# Substitutions in a nanobody against a Cellvibrionales cold-shock protein

Target, a cold-shock protein from Cellvibrionales: MNLSNVSFSLPRRRKAAEGREIGTVKWFSGSKGFGFITRDNGEEIFVHFRSMQKDSKRLGPGLDVEYAIVEGDKGPEAADVVVV

Starting nanobody (both chains are numbered sequentially): QVQLQESGGGLEQPGGSLRLSCATSGVTSNLLGIGWYRQAPGKQRELVATFGIDDEIYYADFVEGRFTISRDNAKNTVYLQMNGLRPEDTAVYYCHALQLRPDVWGTTDYWGQGTQVTVSS

Here is the predicted structure of the unmutated complex.
Amino acid sequence: MNLSNVSFSLPRRRKAAEGREIGTVKWFSGSKGFGFITRDNGEEIFVHFRSMQKDSKRLGPGLDVEYAIVEGDKGPEAADVVVV
Amino acid sequence: QVQLQESGGGLEQPGGSLRLSCATSGVTSNLLGIGWYRQAPGKQRELVATFGIDDEIYYADFVEGRFTISRDNAKNTVYLQMNGLRPEDTAVYYCHALQLRPDVWGTTDYWGQGTQVTVSS
């Protein structure tokens, strides 16, 4: 049995496009221009406001987002973030 | 370091009201949010309401306008006014603070001990 396939993931999971992930916004501030997303593995990933489309749906705790991962100065960052 | 102490829980009837208080200390300029989560037996802890930065406020959808978060900075206290209580609001309510970690992209969660709210018919 492949233990990597045993999961208690929520049923709302959508399959992300290749090379992307789906996570849930933990915190975001429009005034400060950044936030954090909780990944499925429980880790956090940084998101800058410029990684979102202008006039996109406002990020808030609990929203699901799809994103790519890029390497930033202090570790991985979410890029090309779309509310899903 | 951040310390949080809840009070004000208790037993109420459906439709009733309670006001929760969270005494705070050790809050720094790195604070990203402060507010309330709850956890019912057998369920995951879930956000109820929180302040963000610059007076931003977020409420979970299930609040449906029944709860109001507020604070008194002179008293270092955050409140949750709970009106229109329902049996499904029965849970332990936790004060929560979220702090930015300046050395990495990350956050630290701080939790109080919790206060029980029970709504019975």
């Amino acid at each position: 049995m492949n233990l990597s396939n045993v999961s208690f993931s929520l049923p709302r999971r959508r399959k992300a496009a290749e090379g992307r992930e789906i996570g849930t916004v933990k915190w975001f501030s429009g005034s400060k221009g950044f936030g954090f997303i909780t990944r499925d593995n429980g880790e956090e990933i940084f998101v800058h406001f410029r990684s979102m489309q202008k006039d996109s749906k406002r990020l808030g705790p609990g929203l699901d987002v799809e994103y790519a991962i890029v390497e930033g100065d202090k570790g991985p960052e979410a890029a090309d973030v779309v509310v899903v | 370091q951040v310390q949080l102490q809840e009070s004000g829980g208790g037993l109420e009837q459906p439709g009733g009201s309670l006001r929760l208080s969270c005494a705070t200390s050790g809050v720094t300029s790195n604070l990203l949010g402060i507010g309330w989560y709850r956890q019912a037996p057998g369920k995951q802890r879930e956000l109820v309401a929180t302040f963000g930065i610059d007076d931003e406020i977020y409420y979970a959808d299930f609040v449906e306008g029944r709860f109001t978060i507020s604070r008194d900075n002179a008293k270092n206290t955050v409140y949750l006014q709970m009106n229109g209580l329902r049996p499904e609001d029965t849970a332990v309510y936790y004060c929560h603070a979220l702090q930015l970690r300046p050395d990495v992209w990350g956050t630290t969660d701080y939790w109080g001990q919790g206060t029980q709210v029970t709504v019975s018919s």

All structures here were modelled, so every effect on binding is a prediction rather than a measurement.

## Step 1: G52M + T107Q

G52M + T107Q greatly reduced predicted binding. In the starting nanobody, Gly52 in CDR2 only grazed the target's Trp27. Thr107 in CDR3 hydrogen-bonded to the target's Lys26 and Glu44 and rested against Phe36. Both replacements were larger and may have crowded the interface, but the variant gave no reliable pose to inspect. The starting design remained the incumbent.

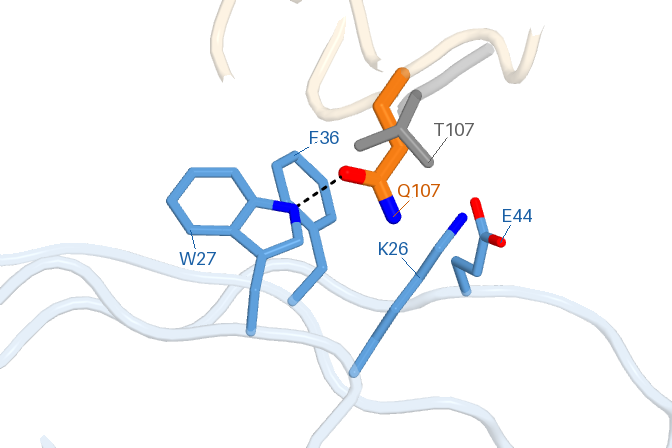
T107Q near the target's Lys26, Phe36 and Glu44, with the old side chain gray, the new one orange and target residues blue. Only one of the repeated predictions is pictured each time, with dashes for its possible hydrogen bonds; the description keeps to bonds found in a majority of the models.

## Step 2: D54Y + Y58V + L98Y + P102Y

D54Y + Y58V + L98Y + P102Y made a poorer predicted binder and was discarded. In CDR2, Asp54 had hydrogen-bonded to the target's Ser31, while Tyr58 bonded to the backbone of target Phe28 and leaned on Pro61. In CDR3, Leu98 had packed against target Trp27, and Pro102 had brushed Lys74. The variant could not be placed with confidence, leaving the cause open.

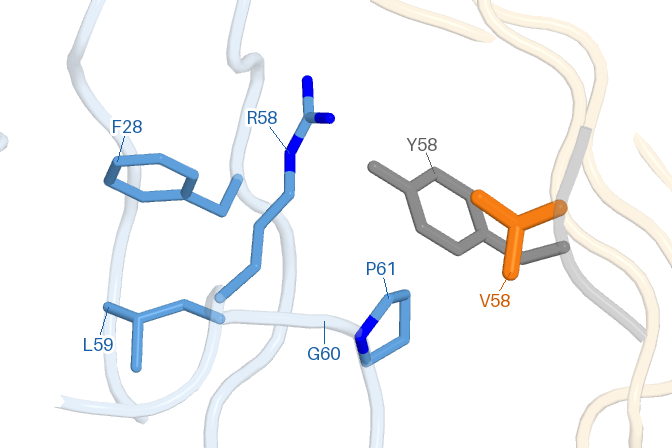
Y58V beside the target's Phe28, Gly60 and Pro61.

## Step 3: Y58R

Predicted binding improved with Y58R, which became the incumbent. Arginine kept the packing against the target's Pro61 but gave up tyrosine's hydrogen bond to the Phe28 backbone. Elsewhere, the binder's Trp105 gained contact with target Gly75, and framework Leu47 lost contact with Pro61. These contacts did not readily explain the gain, though they suggested that the tyrosine's bond was dispensable.

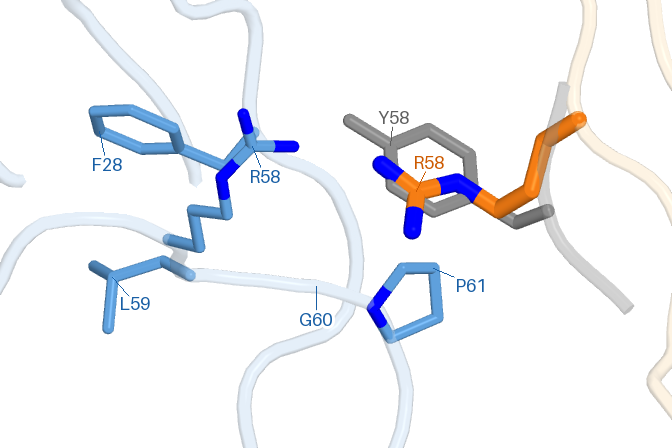
Y58R beside the target's Phe28, Gly60 and Pro61.

## Step 4: T107H

T107H alone sharply reduced predicted binding and was dropped. No dependable pose emerged. Threonine offers both a hydroxyl and a methyl group in little space, which suited the target's charged Lys26 and Glu44 next to the aromatic Phe36. Histidine can also form hydrogen bonds, but its ring was probably too bulky here, as glutamine may have been in step 1.

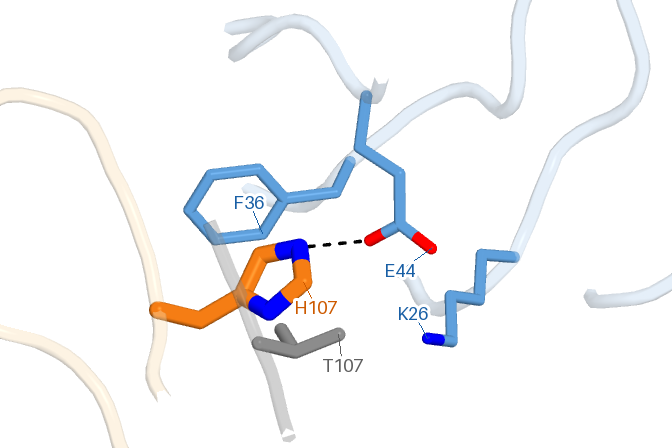
T107H among the target's Lys26, Phe36 and Glu44.

## Step 5: L32M + I53L + D103A + D109Q

The variant L32M + I53L + D103A + D109Q was a much poorer predicted binder and was set aside. Leu32 in CDR1 had packed on the target's Trp27 and bonded to it through its own backbone. The binder's Ile53 had touched target Trp27 and Lys32, Asp103 had skimmed Lys74, and Asp109 had formed a salt bridge with Lys26. Neutral glutamine could not preserve that charge pairing, but without a trustworthy pose no single cause could be identified.

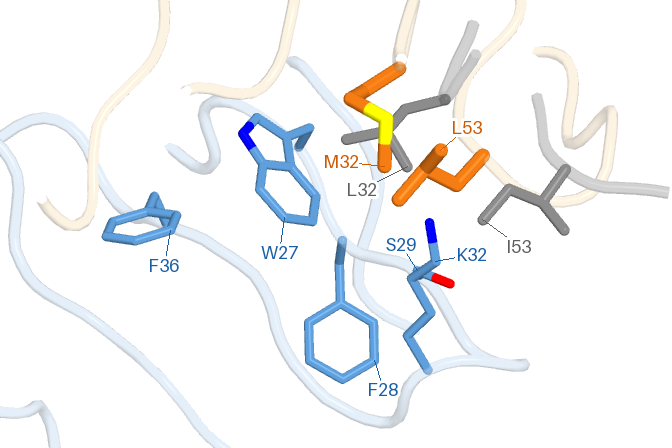
I53L + L32M near the target's Trp27, Lys32 and Phe36.

## Step 6: I53P + R58Y + T107S + T108S

I53P + R58Y + T107S + T108S reduced predicted binding, so the incumbent stayed. The pose shifted. Pro53 kept contact with the target's Trp27 but traded Lys32 for Ser29, and Tyr58 covered target Gly60 as well as Pro61. Ser107 retained the bonds to target Lys26 and Glu44 but lost the Phe36 packing and its backbone bond to Glu44. Position 108 had no lasting contact either way.

The binder's Leu100 also left Phe36, and Asp54 exchanged a salt bridge with target Lys32 for bonds to Ser29 and Gly30. Thinner coverage of Phe36 may have contributed to the loss.

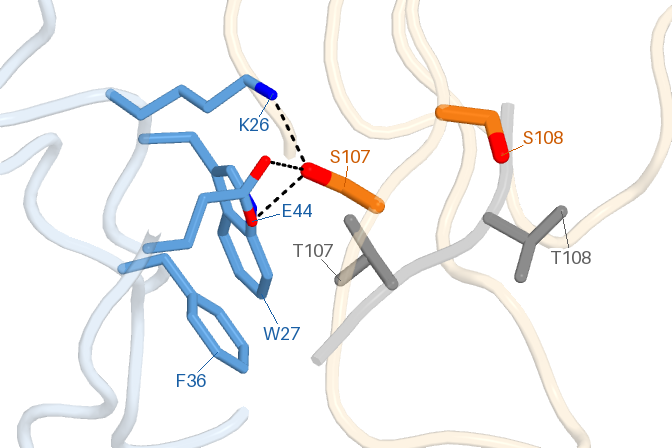
T107S + T108S near the target's Lys26, Phe36 and Glu44.

## Step 7: G52N + W105R

G52N + W105R gave a better predicted binder, and both substitutions were carried forward. Asn52 hydrogen-bonded to the target's Trp27, where glycine had made no stable contact. In CDR3, Trp105 had spread over target Phe36, Phe46, Lys74 and Gly75 and bonded to Glu77. Arg105 instead lay along Lys74 and bonded to its backbone, while the binder's Asp54 gained a bond to target Ser31. The new polar contacts may have outweighed the lost aromatic packing, though neither substitution was tested alone.

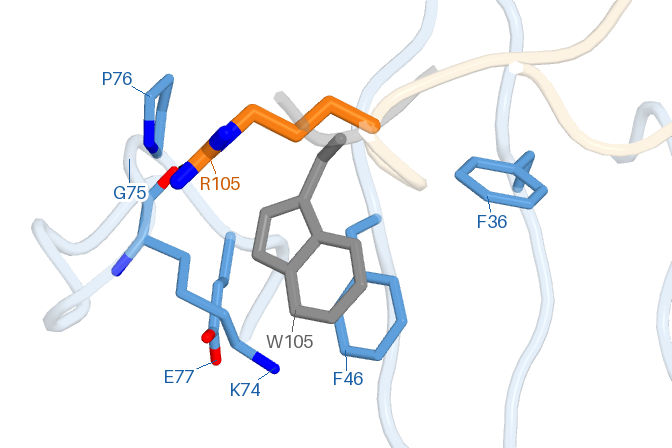
W105R beside the target's Phe46, Lys74 and Glu77.

## Step 8: G33A + E56Y + R58Y + G106M

With G33A + E56Y + R58Y + G106M, predicted binding improved, and this variant became the incumbent. In CDR2, Glu56 had hardly reached the target's Ser31, whereas Tyr56 packed against the target's Arg58 and hydrogen-bonded to it. The binder's own Arg58, by then only loosely engaged, reverted to a tyrosine that bonded to the backbone of target Leu59 and covered Gly60 and Pro61. Ala33 just touched target Trp27, and Met106, like glycine, only brushed Phe36 and Glu44.

Binder Leu47 also regained Pro61, and Arg105 added packing on target Phe46 and a salt bridge to Glu77. Flat rings plausibly suited the exposed glycine and proline loop, but the credit belonged to the whole set.

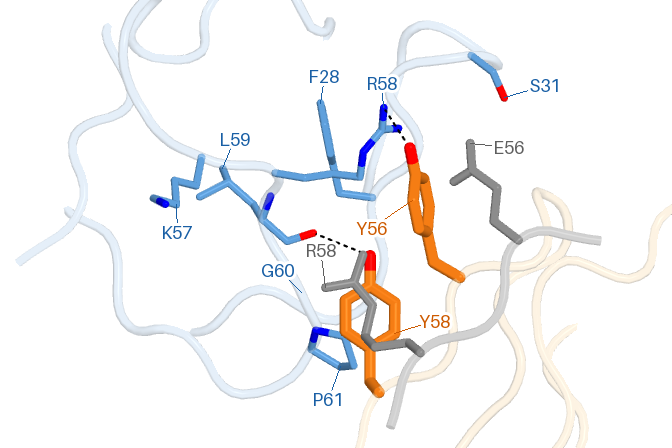
R58Y + E56Y along the target's Arg58, Leu59, Gly60 and Pro61.

## Step 9: L100I

L100I left predicted binding essentially unchanged and was not adopted. Both isomers packed from CDR3 against the target's Phe34 and Phe36. This aromatic patch appeared to accept an aliphatic side chain of this size regardless of where it branched.

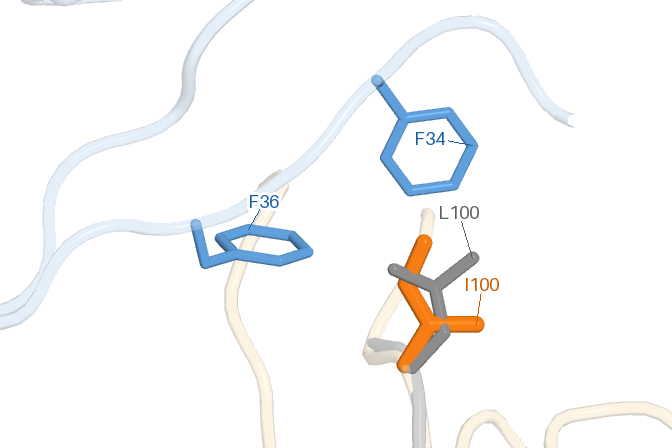
L100I against the target's Phe34 and Phe36.

## Step 10: L32V + N52R + Y56W + Y58F

Predicted binding was greatly reduced by L32V + N52R + Y56W + Y58F, and the incumbent stood. Val32 still packed on the target's Trp27 but lost the backbone hydrogen bond. Arg52 kept a bond to the target's Phe28 backbone, which had become Asn52's partner. Trp56 lost hold of target Arg58, and Phe58 covered Gly60 and Pro61 but lacked the hydroxyl to bond with Leu59. The combined loss of polar contacts was a possible cause.

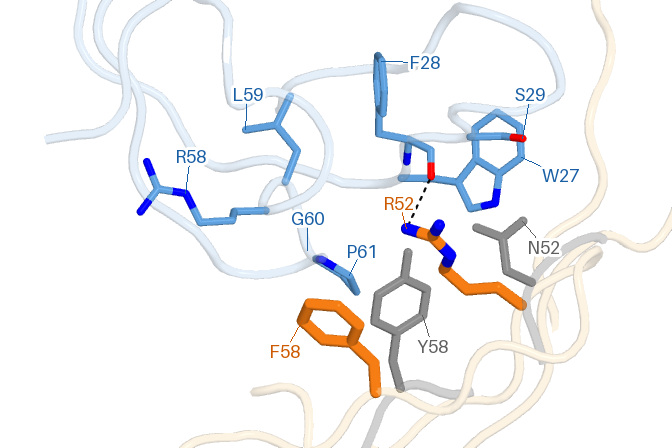
Y58F + N52R near the target's Phe28, Leu59, Gly60 and Pro61.

## Step 11: L32F + I53V

L32F + I53V produced a far poorer predicted binder and was not kept. Phe32 reached the target's Ser29 and Lys32 as well as Trp27, but lost leucine's backbone bond to Trp27. Val53 packed on target Lys32 as isoleucine had, and the binder's Asp54 gained contacts with target Ser29 and Gly30. Broader contact did not mean a better fit, perhaps because the ring displaced the CDR1 backbone.

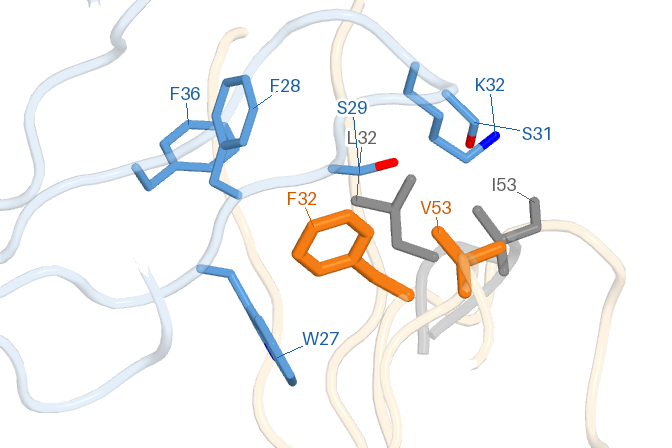
L32F + I53V near the target's Trp27, Ser29 and Lys32.

## Step 12: D55G + M106G

Predicted binding was about the same after D55G + M106G, so the incumbent was retained. Position 55 in CDR2 made no consistent contact with either residue, and position 106 stayed at the fringe of the target's Phe36 and Glu44. Small adjustments nearby, including a bond from binder Arg105 to the target's Pro76 backbone, had no clear net effect. Met106 therefore seemed to have contributed little in step 8.

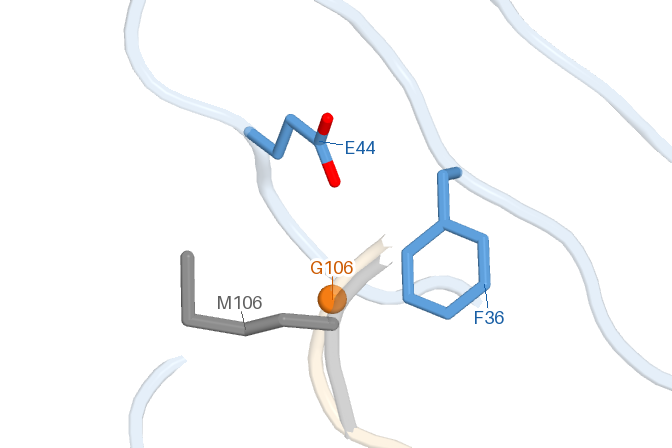
M106G near the target's Phe36 and Glu44.

## Step 13: T107A

T107A reduced predicted binding and was rejected. Alanine preserved the packing on the target's Phe36 and the backbone bond to Glu44, but lost the side-chain hydrogen bonds to Lys26 and Glu44 and the packing on Glu44. This single substitution suggested that threonine's hydroxyl mattered. Together with the histidine result, it implied a site that favored a side chain both small and polar.

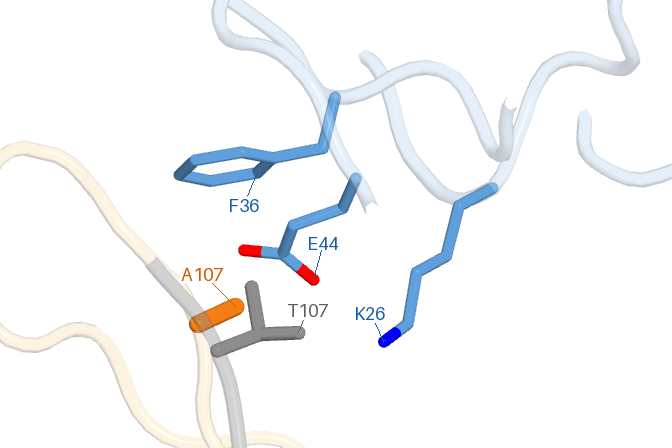
T107A among the target's Lys26, Phe36 and Glu44.

## Step 14: N52L

The N52L variant was a poorer predicted binder, so asparagine stayed. Leucine, similar in size but nonpolar, packed on the target's Pro61 in place of bonding to the Phe28 backbone. The hydrophobic contact apparently did not compensate for leaving that backbone group without its partner.

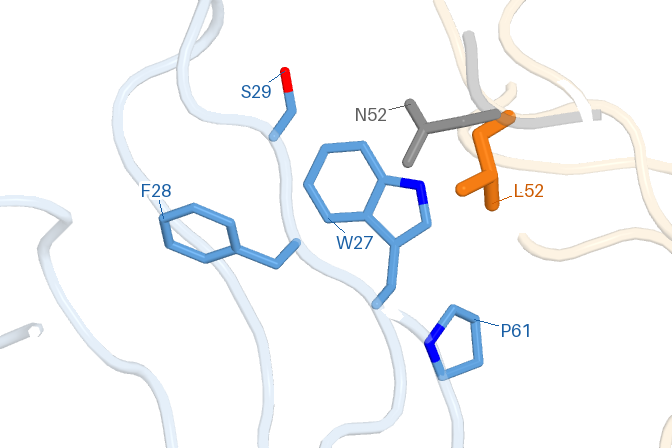
N52L near the target's Phe28 and Pro61.

## Step 15: Y56F

Y56F made no appreciable difference to predicted binding, and tyrosine was kept. Without the hydroxyl, the ring lost both its hydrogen bond and its packing with the target's Arg58. That interaction, however convincing it looked, seemed to add little.

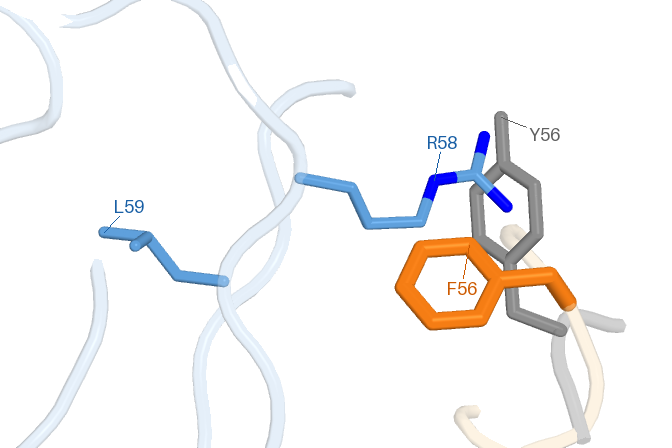
Y56F beside the target's Arg58 and Leu59.

## Step 16: L32S + Y58N

L32S + Y58N strongly reduced predicted binding and was abandoned. Ser32 kept the backbone bond and contact with the target's Trp27 and even added a side-chain bond. Asn58 still touched target Pro61 but lost Gly60 and the Leu59 backbone bond. Both residues offered less nonpolar surface than those they replaced, which may have mattered more than the added bond.

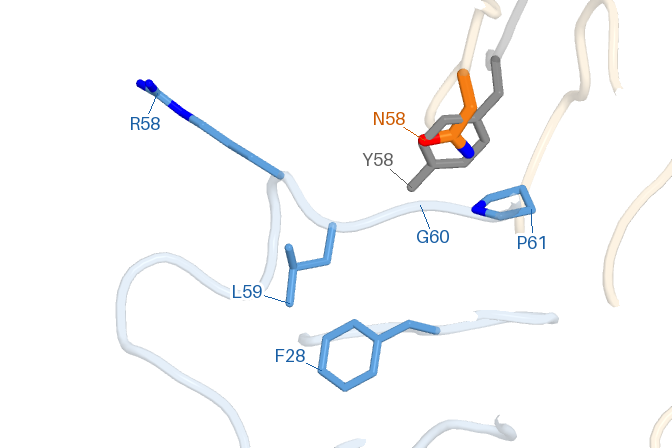
Y58N beside the target's Leu59, Gly60 and Pro61.

## Step 17: Y58N + L98F + L100M + R105Y

A much poorer predicted binder resulted from Y58N + L98F + L100M + R105Y, leaving the incumbent in place. Asn58 gave up the target's Leu59 and Gly60 and scarcely met Pro61. Phe98 added target Lys26 to leucine's Trp27 contact, and Met100 stayed on Phe34 and Phe36. Tyr105 kept target Phe46 and Lys74 but replaced the Glu77 salt bridge with packing. The binder's Asp109 also approached the like-charged target Glu44. Y58N featured in this large loss and the previous one, making it a suspect, though it was never isolated.

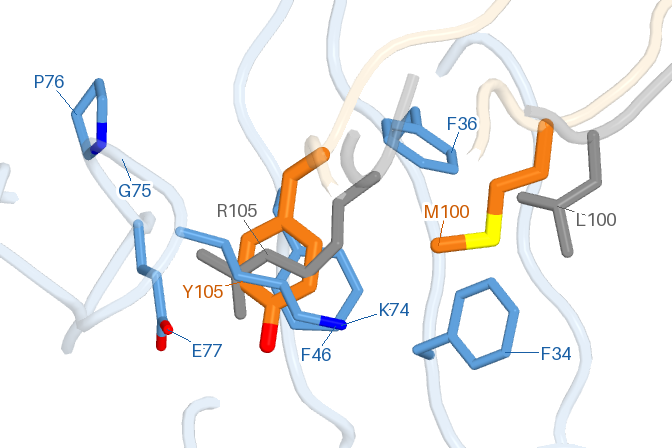
R105Y + L100M near the target's Phe34, Phe36, Phe46, Lys74 and Glu77.

## The best design

The incumbent from step 8 was best overall, carrying G33A + G52N + E56Y + W105R + G106M, with position 58 back at its original tyrosine. It was a far better predicted binder than the starting nanobody, although its modelled interface was only moderately confident.

Final sequence: QVQLQESGGGLEQPGGSLRLSCATSGVTSNLLAIGWYRQAPGKQRELVATFNIDDYIYYADFVEGRFTISRDNAKNTVYLQMNGLRPEDTAVYYCHALQLRPDVRMTTDYWGQGTQVTVSS

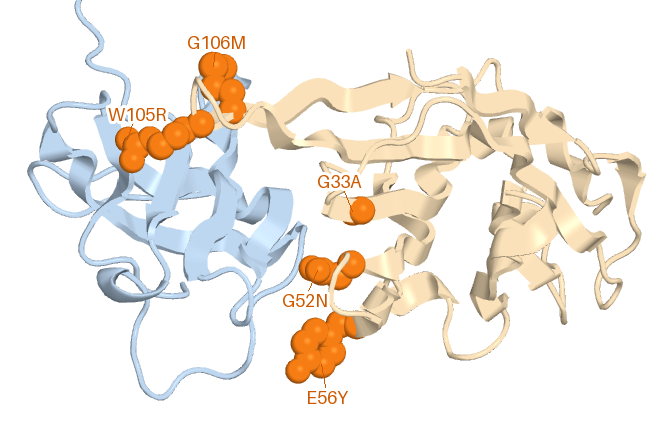
The whole final complex, with the target pale blue, the binder pale orange and side chains that differ from the start as orange spheres.

## What this target wants from a binder

The predictions favored aliphatic side chains over the target's exposed aromatic residues: binder Leu32 and Leu98 on Trp27, and leucine or isoleucine at position 100 on Phe34 and Phe36. Every variant that replaced Leu32 had much poorer predicted binding, though each carried other substitutions too.

The clearest preferences were for compact polar residues. Binder Thr107 suited the target's Lys26 and Glu44, and Asn52 suited its Phe28 backbone. Charge pairing, of binder Asp109 with target Lys26 and binder Arg105 with target Glu77, also appeared useful on less direct evidence. Binder position 58 seemed to need a large side chain against the target's Pro61 loop, with arginine favored in the starting background and tyrosine present in the best design. Positions 55 and 106 and the Tyr56 hydroxyl mattered little.

The predictions argued against adding bulk or removing the hydroxyl at binder position 107, against a nonpolar replacement for Asn52 and, more tentatively, against shrinking position 58 or replacing Leu32.